# A nanobody at the helix and strand edge of a Methanobacterium methyltransferase domain

An arginine in a surface loop was the most distinctive residue of this site, offering both a positive charge and a long flank for packing. Beside it lay hydrophobic helix side chains, a tyrosine and the edge of a strand. The target was a methyltransferase small domain-containing protein from Methanobacterium, and the binder was a nanobody.

Target sequence: MINYQGILIKTHESVPQPSLDTYFLLENLNIKRTDEILEIGTGAGLITVYCAQRTRNVVATDISEKSLRCSLANIIANRTYNTQLKKGELFESVENEKFDLIIFNLSQLLATSTDLNPEKLLTGFTKNVRDYLKPEGRFQVLVPGILASEDTVSTIEQNNFMVDLIPHDKSPTGDYIIKVDLKGDS

Starting nanobody: QVQLQESGGGLVQPGGSLRLSCSASGSLSNFYDVGWYRQALGKQRELVANIGNDGSTEYIDSVKGRFTISRDNAKNMVYLQMNSLKPEDTAVYFCNAVKVSEENIYTPHNYWGQGTQVTVSS

The predicted pose of the binder on its target:
């Protein structure tokens, strides 16, 4: 059982526990009460519940059935019923939906699975994310330092995004939040 | 579709007891959580007591030791035994149940009854 600011999370051995990166993402969220949020990779559901308590609604996805069931139990235990859980990779399960904020902890996903290609996932995310953002929407993705390359940042900036890199100083793998806001009209 | 109906509310003197009942359409064993909320005049609806399918219970501090929630899955009933009632317990009491959608097993749905009035006054 984990307690974060009164949020109680029951953990499960086959589901990733909240990590230093999870708390780092939470500490760097800038959410508004009217936000509609997509979280890619719900895991045990800590960020999902945190956001659902403070925003209009949350859609959270995961590729792992065990993670979805664990997150569902925690959503119910914390009474955050403005939440939908869906199974899928990246945006597969949210076609035709748009969000104010999209959150993706890629580092945690990679730490728990050897079958995923990290560069392909990040490329697929950044290539398609604009289609799922409302006007003035934004996203935050936590990546290992090796993926926060100049090429990745340059590609994001060329798609009319404003990019801010937030290093996780205590990360053993040098992880970063890539925080991105949509640029105004140019 | 789930329908919940409360009964057992009424007027009672301080220190008295009431037993609230909630009947559910369909099988209660298919609900993750069932519980009771209350809403006093001019206040927000608040949790009072919850009981999970595993029998685990939760109570707000102000009712601990005085109120007891139970569920009878065979009868599709949820009960709230309220003892040592205080004027502060005066509110409309709502039965609540949480079920996962048959179309999307990962989406919780929150169902409410119509409410039953409990009034504690001398």
């Amino acid at each position: 059982m984990i307690n974060y600011q009164g949020i109680l999370i029951k953990t499960h051995e086959s589901v990733p526990q909240p990590s230093l990166d999870t708390y780092f993402l939470l500490e760097n969220l800038n959410i508004k009460r009217t936000d509609e949020i997509l979280e890619i990779g719900t895991g045990a559901g800590l960020i999902t519940v945190y956001c659902a308590q403070r925003t209009r609604n949350v859609v959270a996805t995961d590729i792992s059935e065990k993670s979805l069931r664990c997150s569902l139990a925690n959503i119910i235990a914390n009474r955050t019923y403005n939440t939908q859980l869906k199974k899928g990779e990246l945006f597969e399960s949210v076609e035709n939906e748009k969000f104010d904020l999209i959150i993706f902890n890629l580092s945690q996903l990679l730490a728990t699975s050897t079958d995923l290609n990290p560069e392909k996932l990040l490329t697929g995310f950044t290539k398609n994310v604009r289609d799922y953002l409302k006007p003035e929407g934004r996203f935050q993705v936590l990546v290992p330092g090796i993926l926060a390359s100049e090429d990745t940042v340059s590609t994001i900036e060329q798609n009319n995004f404003m990019v801010d890199l937030i290093p996780h100083d205590k990360s053993p793998t040098g992880d970063y939040i890539i925080k991105v806001d949509l640029k105004g009209d140019s | 579709q789930v329908q919940l109906q409360e009964s057992g509310g009424g007027l009672v003197q301080p220190g008295g007891s009431l037993r609230l009942s909630c009947s559910a359409s369909g099988s209660l064993s298919n609900f993750y959580d069932v519980g009771w909320y209350r809403q006093a005049l001019g206040k927000q609806r608040e949790l009072v007591a919850n009981i999970g399918n595993d029998g685990s219970t939760e109570y707000i501090d102000s009712v601990k030791g005085r109120f007891t929630i139970s569920r009878d899955n065979a009868k599709n009933m949820v009960y709230l035994q309220m003892n040592s009632l205080k004027p502060e317990d005066t509110a409309v009491y709502f039965c609540n149940a949480v079920k996962v959608s048959e179309e999307n097993i990962y989406t919780p749905h929150n169902y409410w009854g119509q409410g039953t009035q409990v009034t504690v006054s001398s």

All structures, and the effect of every sequence change, were inferred by computation rather than measured. Residues are numbered sequentially along each chain, not by an antibody scheme. Each candidate was made from, and compared with, the best design so far, called the template.

## CDR3 and the rim around Ile76 and Arg79

In the N104E+I105T variant, the predicted bond with the target was stronger than in the starting design. In CDR3, Asn104 had hydrogen-bonded to the backbone of the target's Leu85, whereas Glu104 found no lasting partner. Ile105 had grazed the target's Glu65 and Leu72, and Thr105 grazed only Leu72. The binder's Asp33 also stopped packing on the target's Ile76. These losses did not explain the gain, but the pair entered the template.

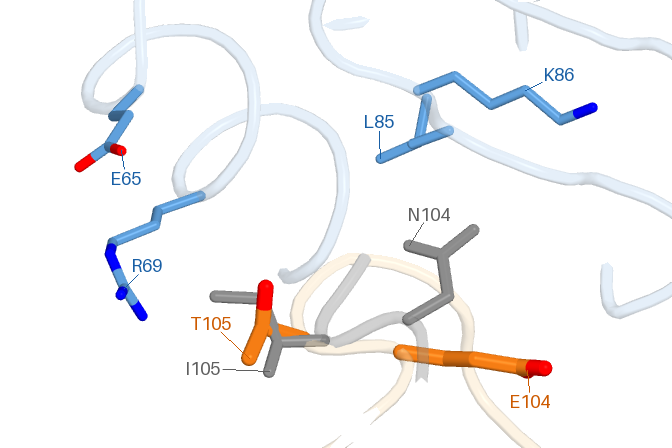
N104E+I105T near the target's Glu65, Arg69, Leu85 and Lys86, with old side chains gray, new ones orange and target residues blue. In every panel, a dashed line is a polar contact in that particular model; the text goes by what most predictions agree on, which may be fewer bonds.

Taken together, D33G+E58R appeared to disfavor predicted binding strongly. Asp33 in CDR1 had lightly touched the target's Ile76 and Arg79, and Glu58 in CDR2 had formed a salt bridge with Arg79. The candidate could not be placed reliably. An arginine facing an arginine may have turned attraction into repulsion, though the glycine could also have contributed.

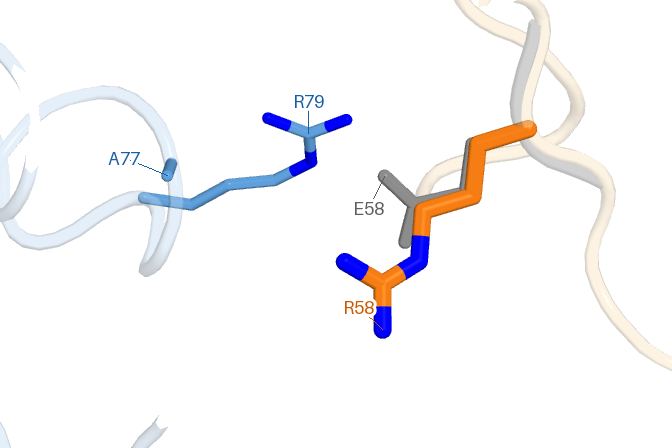
E58R, laid onto the earlier design's pose, beside the target's Ala77 and Arg79.

For Y32K+T105S, the predicted call was reduced binding. Tyr32 in CDR1 had packed on the target's Ile76, which Lys32 only brushed. Ser105 lost the threonine's faint contact with the target's Leu72. Both changes plausibly removed useful nonpolar surface.

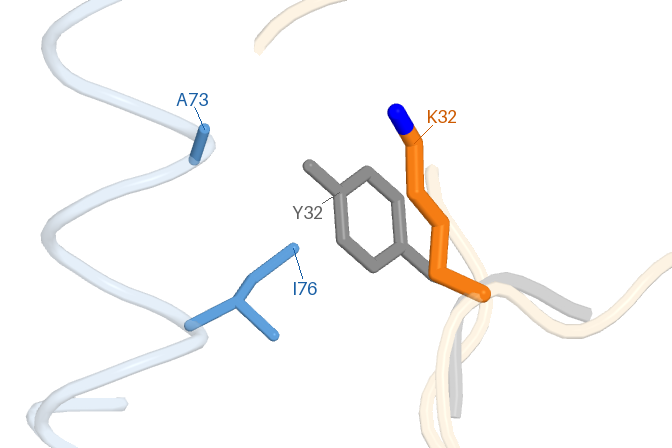
Y32K beside the target's Ala73 and Ile76.

Y32N+Y106R produced much looser modelled binding than the template. Tyr106 in CDR3 had hydrogen-bonded to the target's Glu65 and packed on its Leu68 and Leu85, while Tyr32 covered Ile76. No dependable pose emerged, perhaps because polar side chains had replaced rings at both hydrophobic patches.

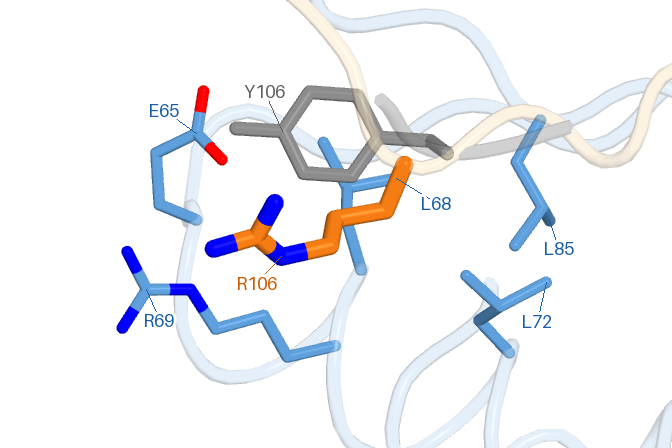
Y106R among the target's Glu65, Leu68, Arg69, Leu72 and Leu85.

The Y32D+E58V variant was predicted to bind far less avidly than the template. Its placement was uncertain. Aspartate was a poor chemical match for the target's Ile76, and valine could not pair with its Arg79, so either change could have been responsible.

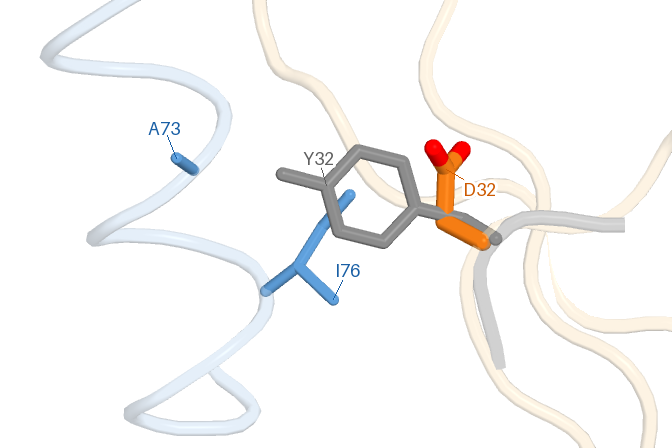
Y32D, laid onto the earlier design's pose, near the target's Ala73 and Ile76.

## The leucine patch and the Arg79 salt bridge

In the Y106I+P108W variant, the computed bond was much weaker than in the template. Pro108 in CDR3 had nestled against the target's Leu72, Ile76 and Tyr81, close to where Tyr106 met its Leu68 and Leu85. The candidate had no convincing pose. Tryptophan may have been too bulky, but this pair alone could not separate the changes.

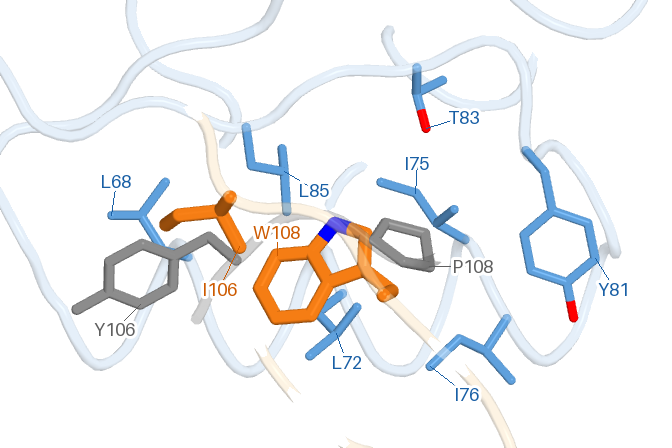
Y106I+P108W among the target's Leu68, Leu72, Ile76, Tyr81 and Leu85.

Taken on its own, E58M appeared to disfavor predicted binding sharply. Methionine kept a long side chain but gave up the charge that had paired with the target's Arg79, and the pose became unreliable. This single change suggested that the salt bridge helped hold the template in place.

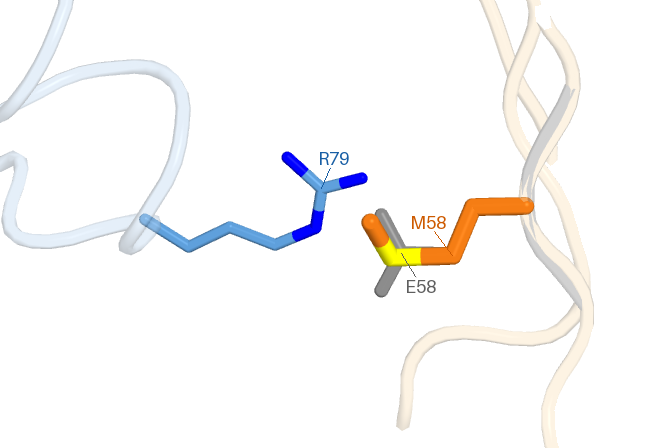
E58M, laid onto the earlier design's pose, next to the target's Arg79.

For Y32I+Y106L, the prediction was reduced binding. Both replacements were hydrophobic, yet no trustworthy pose showed them taking over the tyrosines' contacts with the target's Ile76, Leu68 and Leu85. Hydrophobicity alone was apparently insufficient at one or both positions.

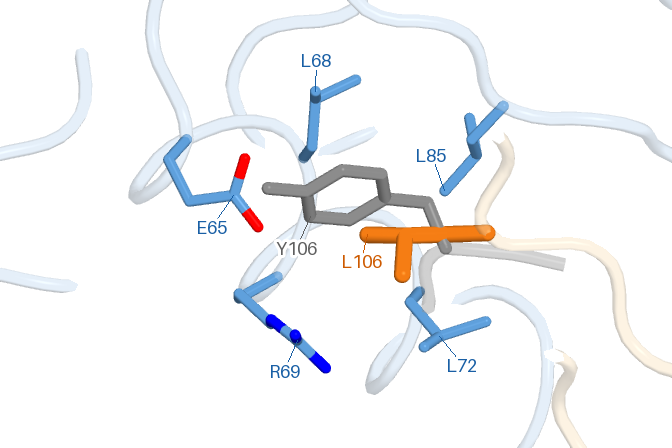
Y106L among the target's Glu65, Leu68, Arg69, Leu72 and Leu85.

Y106I alone produced tighter predicted binding and joined the template. The tyrosine's hydrogen bond to the target's Glu65 disappeared, but Ile106 packed on Leu72 as well as Leu68 and Leu85, and made a backbone-to-backbone hydrogen bond with Leu85. The binder's Thr105 began to pack on the target's Lys86. A β-branched residue favors an extended backbone, which may have suited this strand edge. The result also pointed to P108W as the liability in the earlier pair.

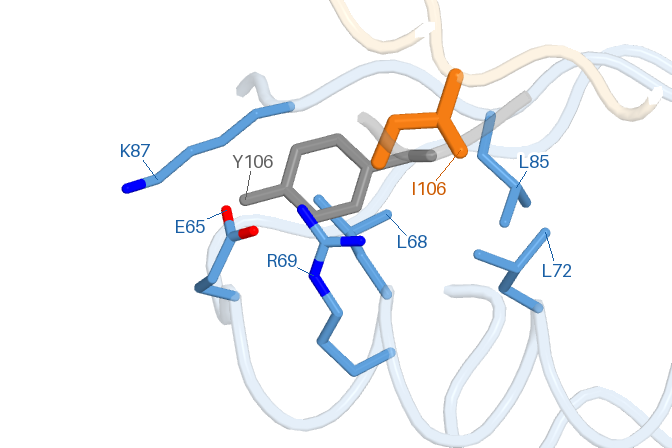
Y106I beside the target's Glu65, Leu68, Leu72, Leu85 and Lys87.

## The helix face and the strand edge

The Y32R+T107S variant was expected to bind far less avidly than this new template. Tyr32 had covered the target's Ala73 and Ile76, while Arg32 packed only on Ile76. Ser107, like the threonine before it, skimmed the target's Thr83 and Gln84. The pose shifted, and the binder's Val98 and Pro108 stopped packing on Ile76, so the cost seemed to spread beyond the changed positions.

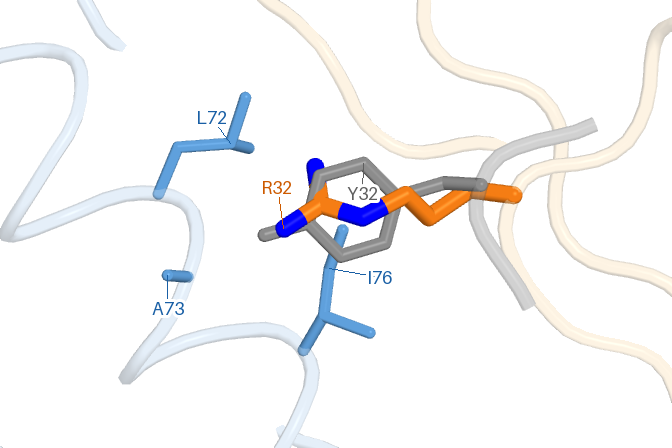
Y32R against the target's Leu72, Ala73 and Ile76.

In the Y32E+P108R variant, the predicted bond was much weaker than in the template. Charged side chains replaced residues that had packed on the target's Ala73, Ile76 and Tyr81, and the binder's position could not be settled. Burying charge on this largely nonpolar face was probably costly.

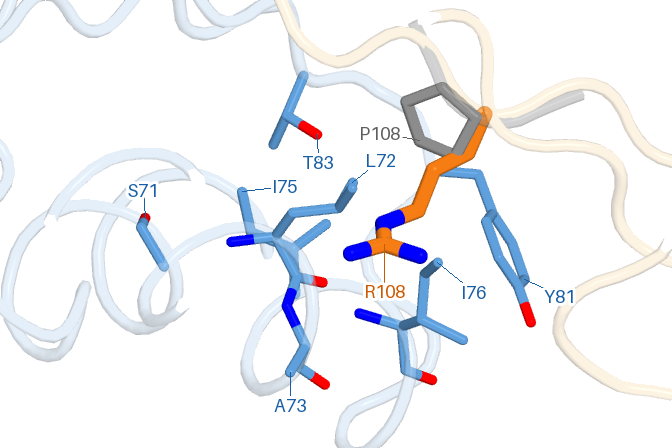
P108R, laid onto the earlier design's pose, near the target's Leu72, Ile75, Ile76 and Tyr81.

As a pair, D33Y+I106F appeared to disfavor computed binding heavily. Asp33 had lain at the fringe of the target's Ile76 and Arg79, and Ile106 had joined leucine packing to a backbone hydrogen bond. No reliable pose remained. A ring had been accommodated at position 106 before, so bulk there was an incomplete explanation, and Tyr33 may have crowded the interface.

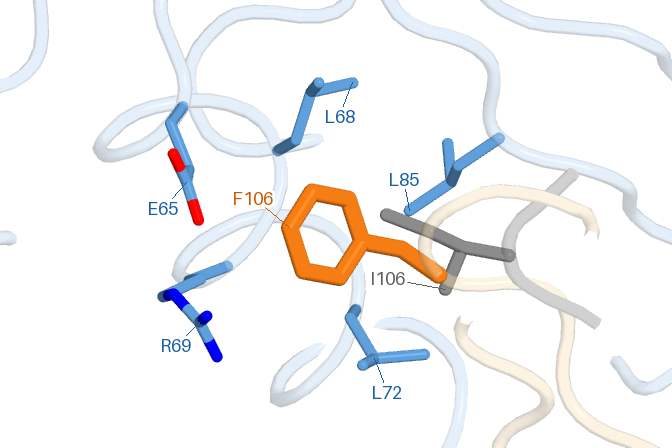
I106F among the target's Glu65, Leu68, Arg69, Leu72 and Leu85.

For N50Q+T105D, the predicted call was greatly reduced binding. Asn50 in CDR2 had only grazed the target's Arg79, whereas Thr105 had packed on its Gln84 and Lys86. Although aspartate might have paired with that lysine, the candidate found no credible placement. Loss of the threonine's packing was one possible cause.

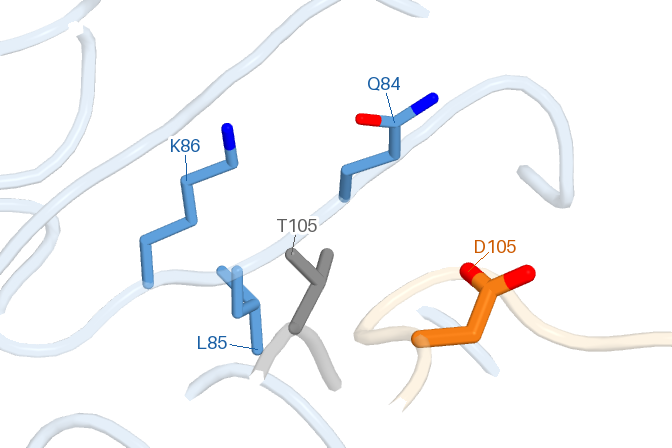
T105D, laid onto the earlier design's pose, beside the target's Gln84, Leu85 and Lys86.

E58F+E102N produced far looser modelled binding than the template. It removed the salt bridges from Glu58 to the target's Arg79 and from Glu102, in CDR3, to its Arg69, and left the pose in doubt. Judging from E58M, the change at position 58 may have been enough.

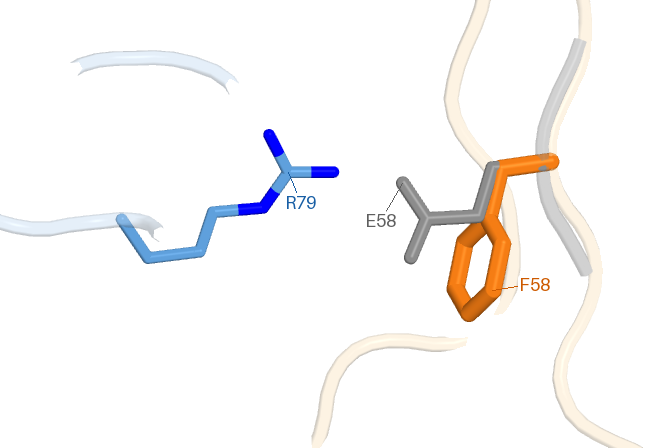
E58F, laid onto the earlier design's pose, next to the target's Arg79.

The T105Q+T107N variant was predicted to bind much less avidly than the template. Gln105 packed on the target's Lys86 and hydrogen-bonded to it, but gave up the packing on Gln84. Asn107 only brushed the target's strand from Thr83 to Leu85, and the binder's Tyr32 no longer packed on the target's Ala73. The new hydrogen bond evidently did not compensate, perhaps because the β-branched threonines had helped shape the loop.

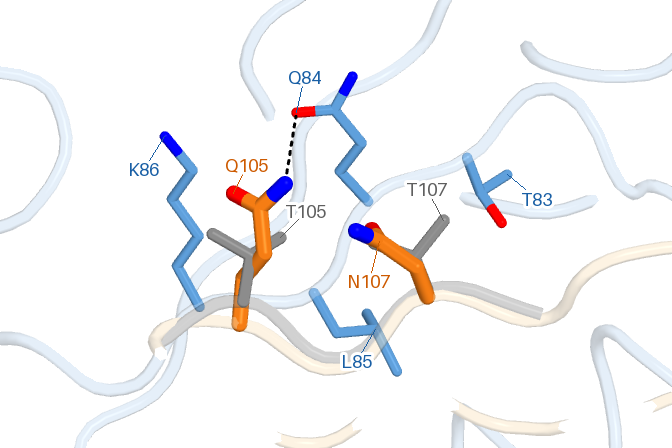
T105Q+T107N along the target's Thr83, Gln84, Leu85 and Lys86.

## CDR3 over Tyr81 and Leu72

In the E103G+N110S variant, the computed bond was stronger than in the template, and both changes were kept. Position 103 had no persistent target contact before or after. Ser110 packed on the target's Tyr81 as Asn110 had, while the binder's Ile106 lost its packing on the target's Leu68. The contacts did not account for the gain, though glycine may have eased the turn of CDR3.

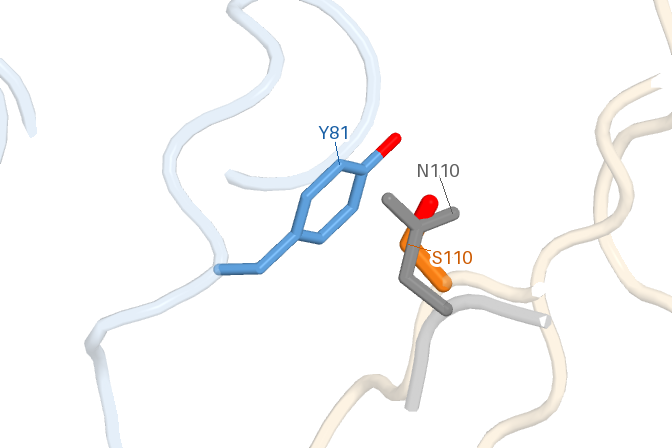
N110S beside the target's Tyr81.

By itself, E102Y appeared neutral for predicted binding and was not carried forward. The salt bridge to the target's Arg69 gave way to tyrosine packing on its Leu72. Either the two interactions were of similar value or neither mattered much.

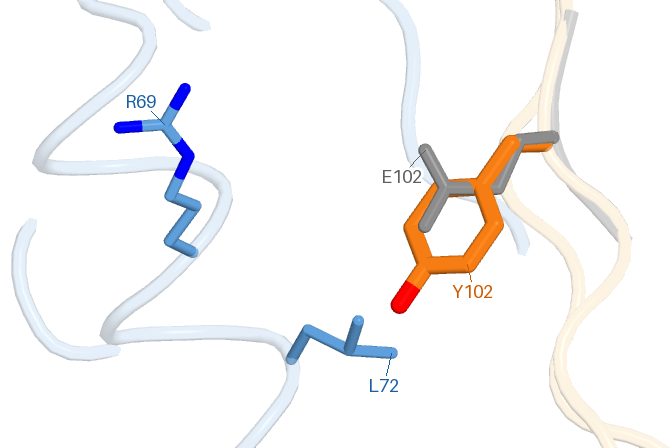
E102Y near the target's Arg69 and Leu72.

For D33L+P108A, the predicted call was enhanced binding, and the pair was adopted. Leu33 touched the target's Ile76 only lightly, as Asp33 had, but put no charge beside it. Ala108 kept the proline's packing on the target's Ile76 and Tyr81 while releasing Leu72, and the binder's Thr107 now packed on the target's Gln84. The smaller residue may have let CDR3 settle against the strand, though neither change was tested alone.

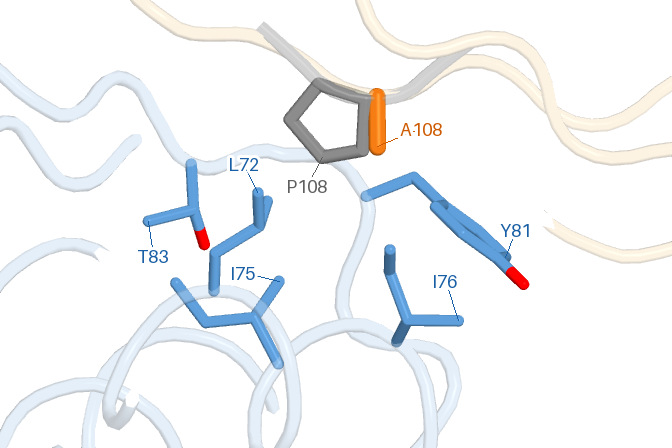
P108A among the target's Leu72, Ile75, Ile76, Tyr81 and Thr83.

## The interface as a whole

The best design carried D33L+E103G+N104E+I105T+Y106I+P108A+N110S. Its predicted binding was far stronger than that of the starting nanobody, and its interface was modelled with confidence.

Final nanobody: QVQLQESGGGLVQPGGSLRLSCSASGSLSNFYLVGWYRQALGKQRELVANIGNDGSTEYIDSVKGRFTISRDNAKNMVYLQMNSLKPEDTAVYFCNAVKVSEGETITAHSYWGQGTQVTVSS

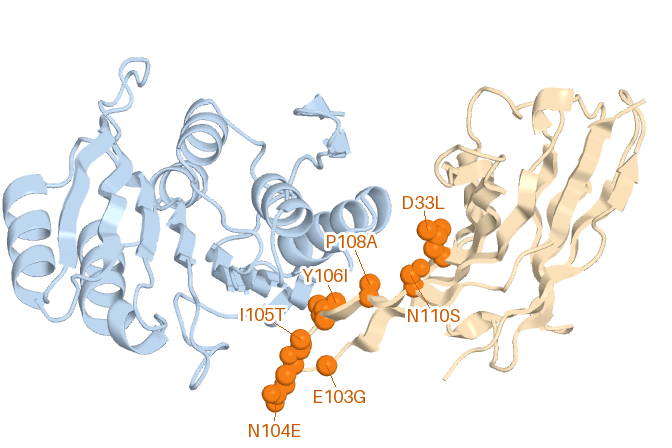
The final complex, with the target pale blue, the binder pale orange and the side chains that differ from the start as orange spheres.

The predictions favored nonpolar cover for the target's Leu72, Ile76 and Tyr81. The binder's Tyr32, Val98 and Ala108 met Ile76, its Val98, Ala108 and Ser110 met Tyr81, and its Val100 and Ile106 met Leu72. Position 108 seemed to need a small side chain. Tyrosine looked safest at 32, where every replacement fared worse, though always alongside another change.

Along the target's strand, the predictions favored β-branched residues: isoleucine at 106, packing on Leu85 and bonding to its backbone, flanked by threonines that met Gln84 and Lys86.

The target's arginines differed in their demands. Arg69 paired with the binder's Glu102, but tyrosine served about as well there. Near Arg79, every candidate lacking the binder's Glu58 fared far worse, which argued for keeping it. Its salt bridge was nevertheless not among the main contacts of the final model, where the framework residues Tyr37 and Trp112 packed on Arg79.

The predictions thus argued against removing the acid at 58, putting bulk at 108, bringing charged side chains onto the hydrophobic helix face, or trading the paired threonines for amides.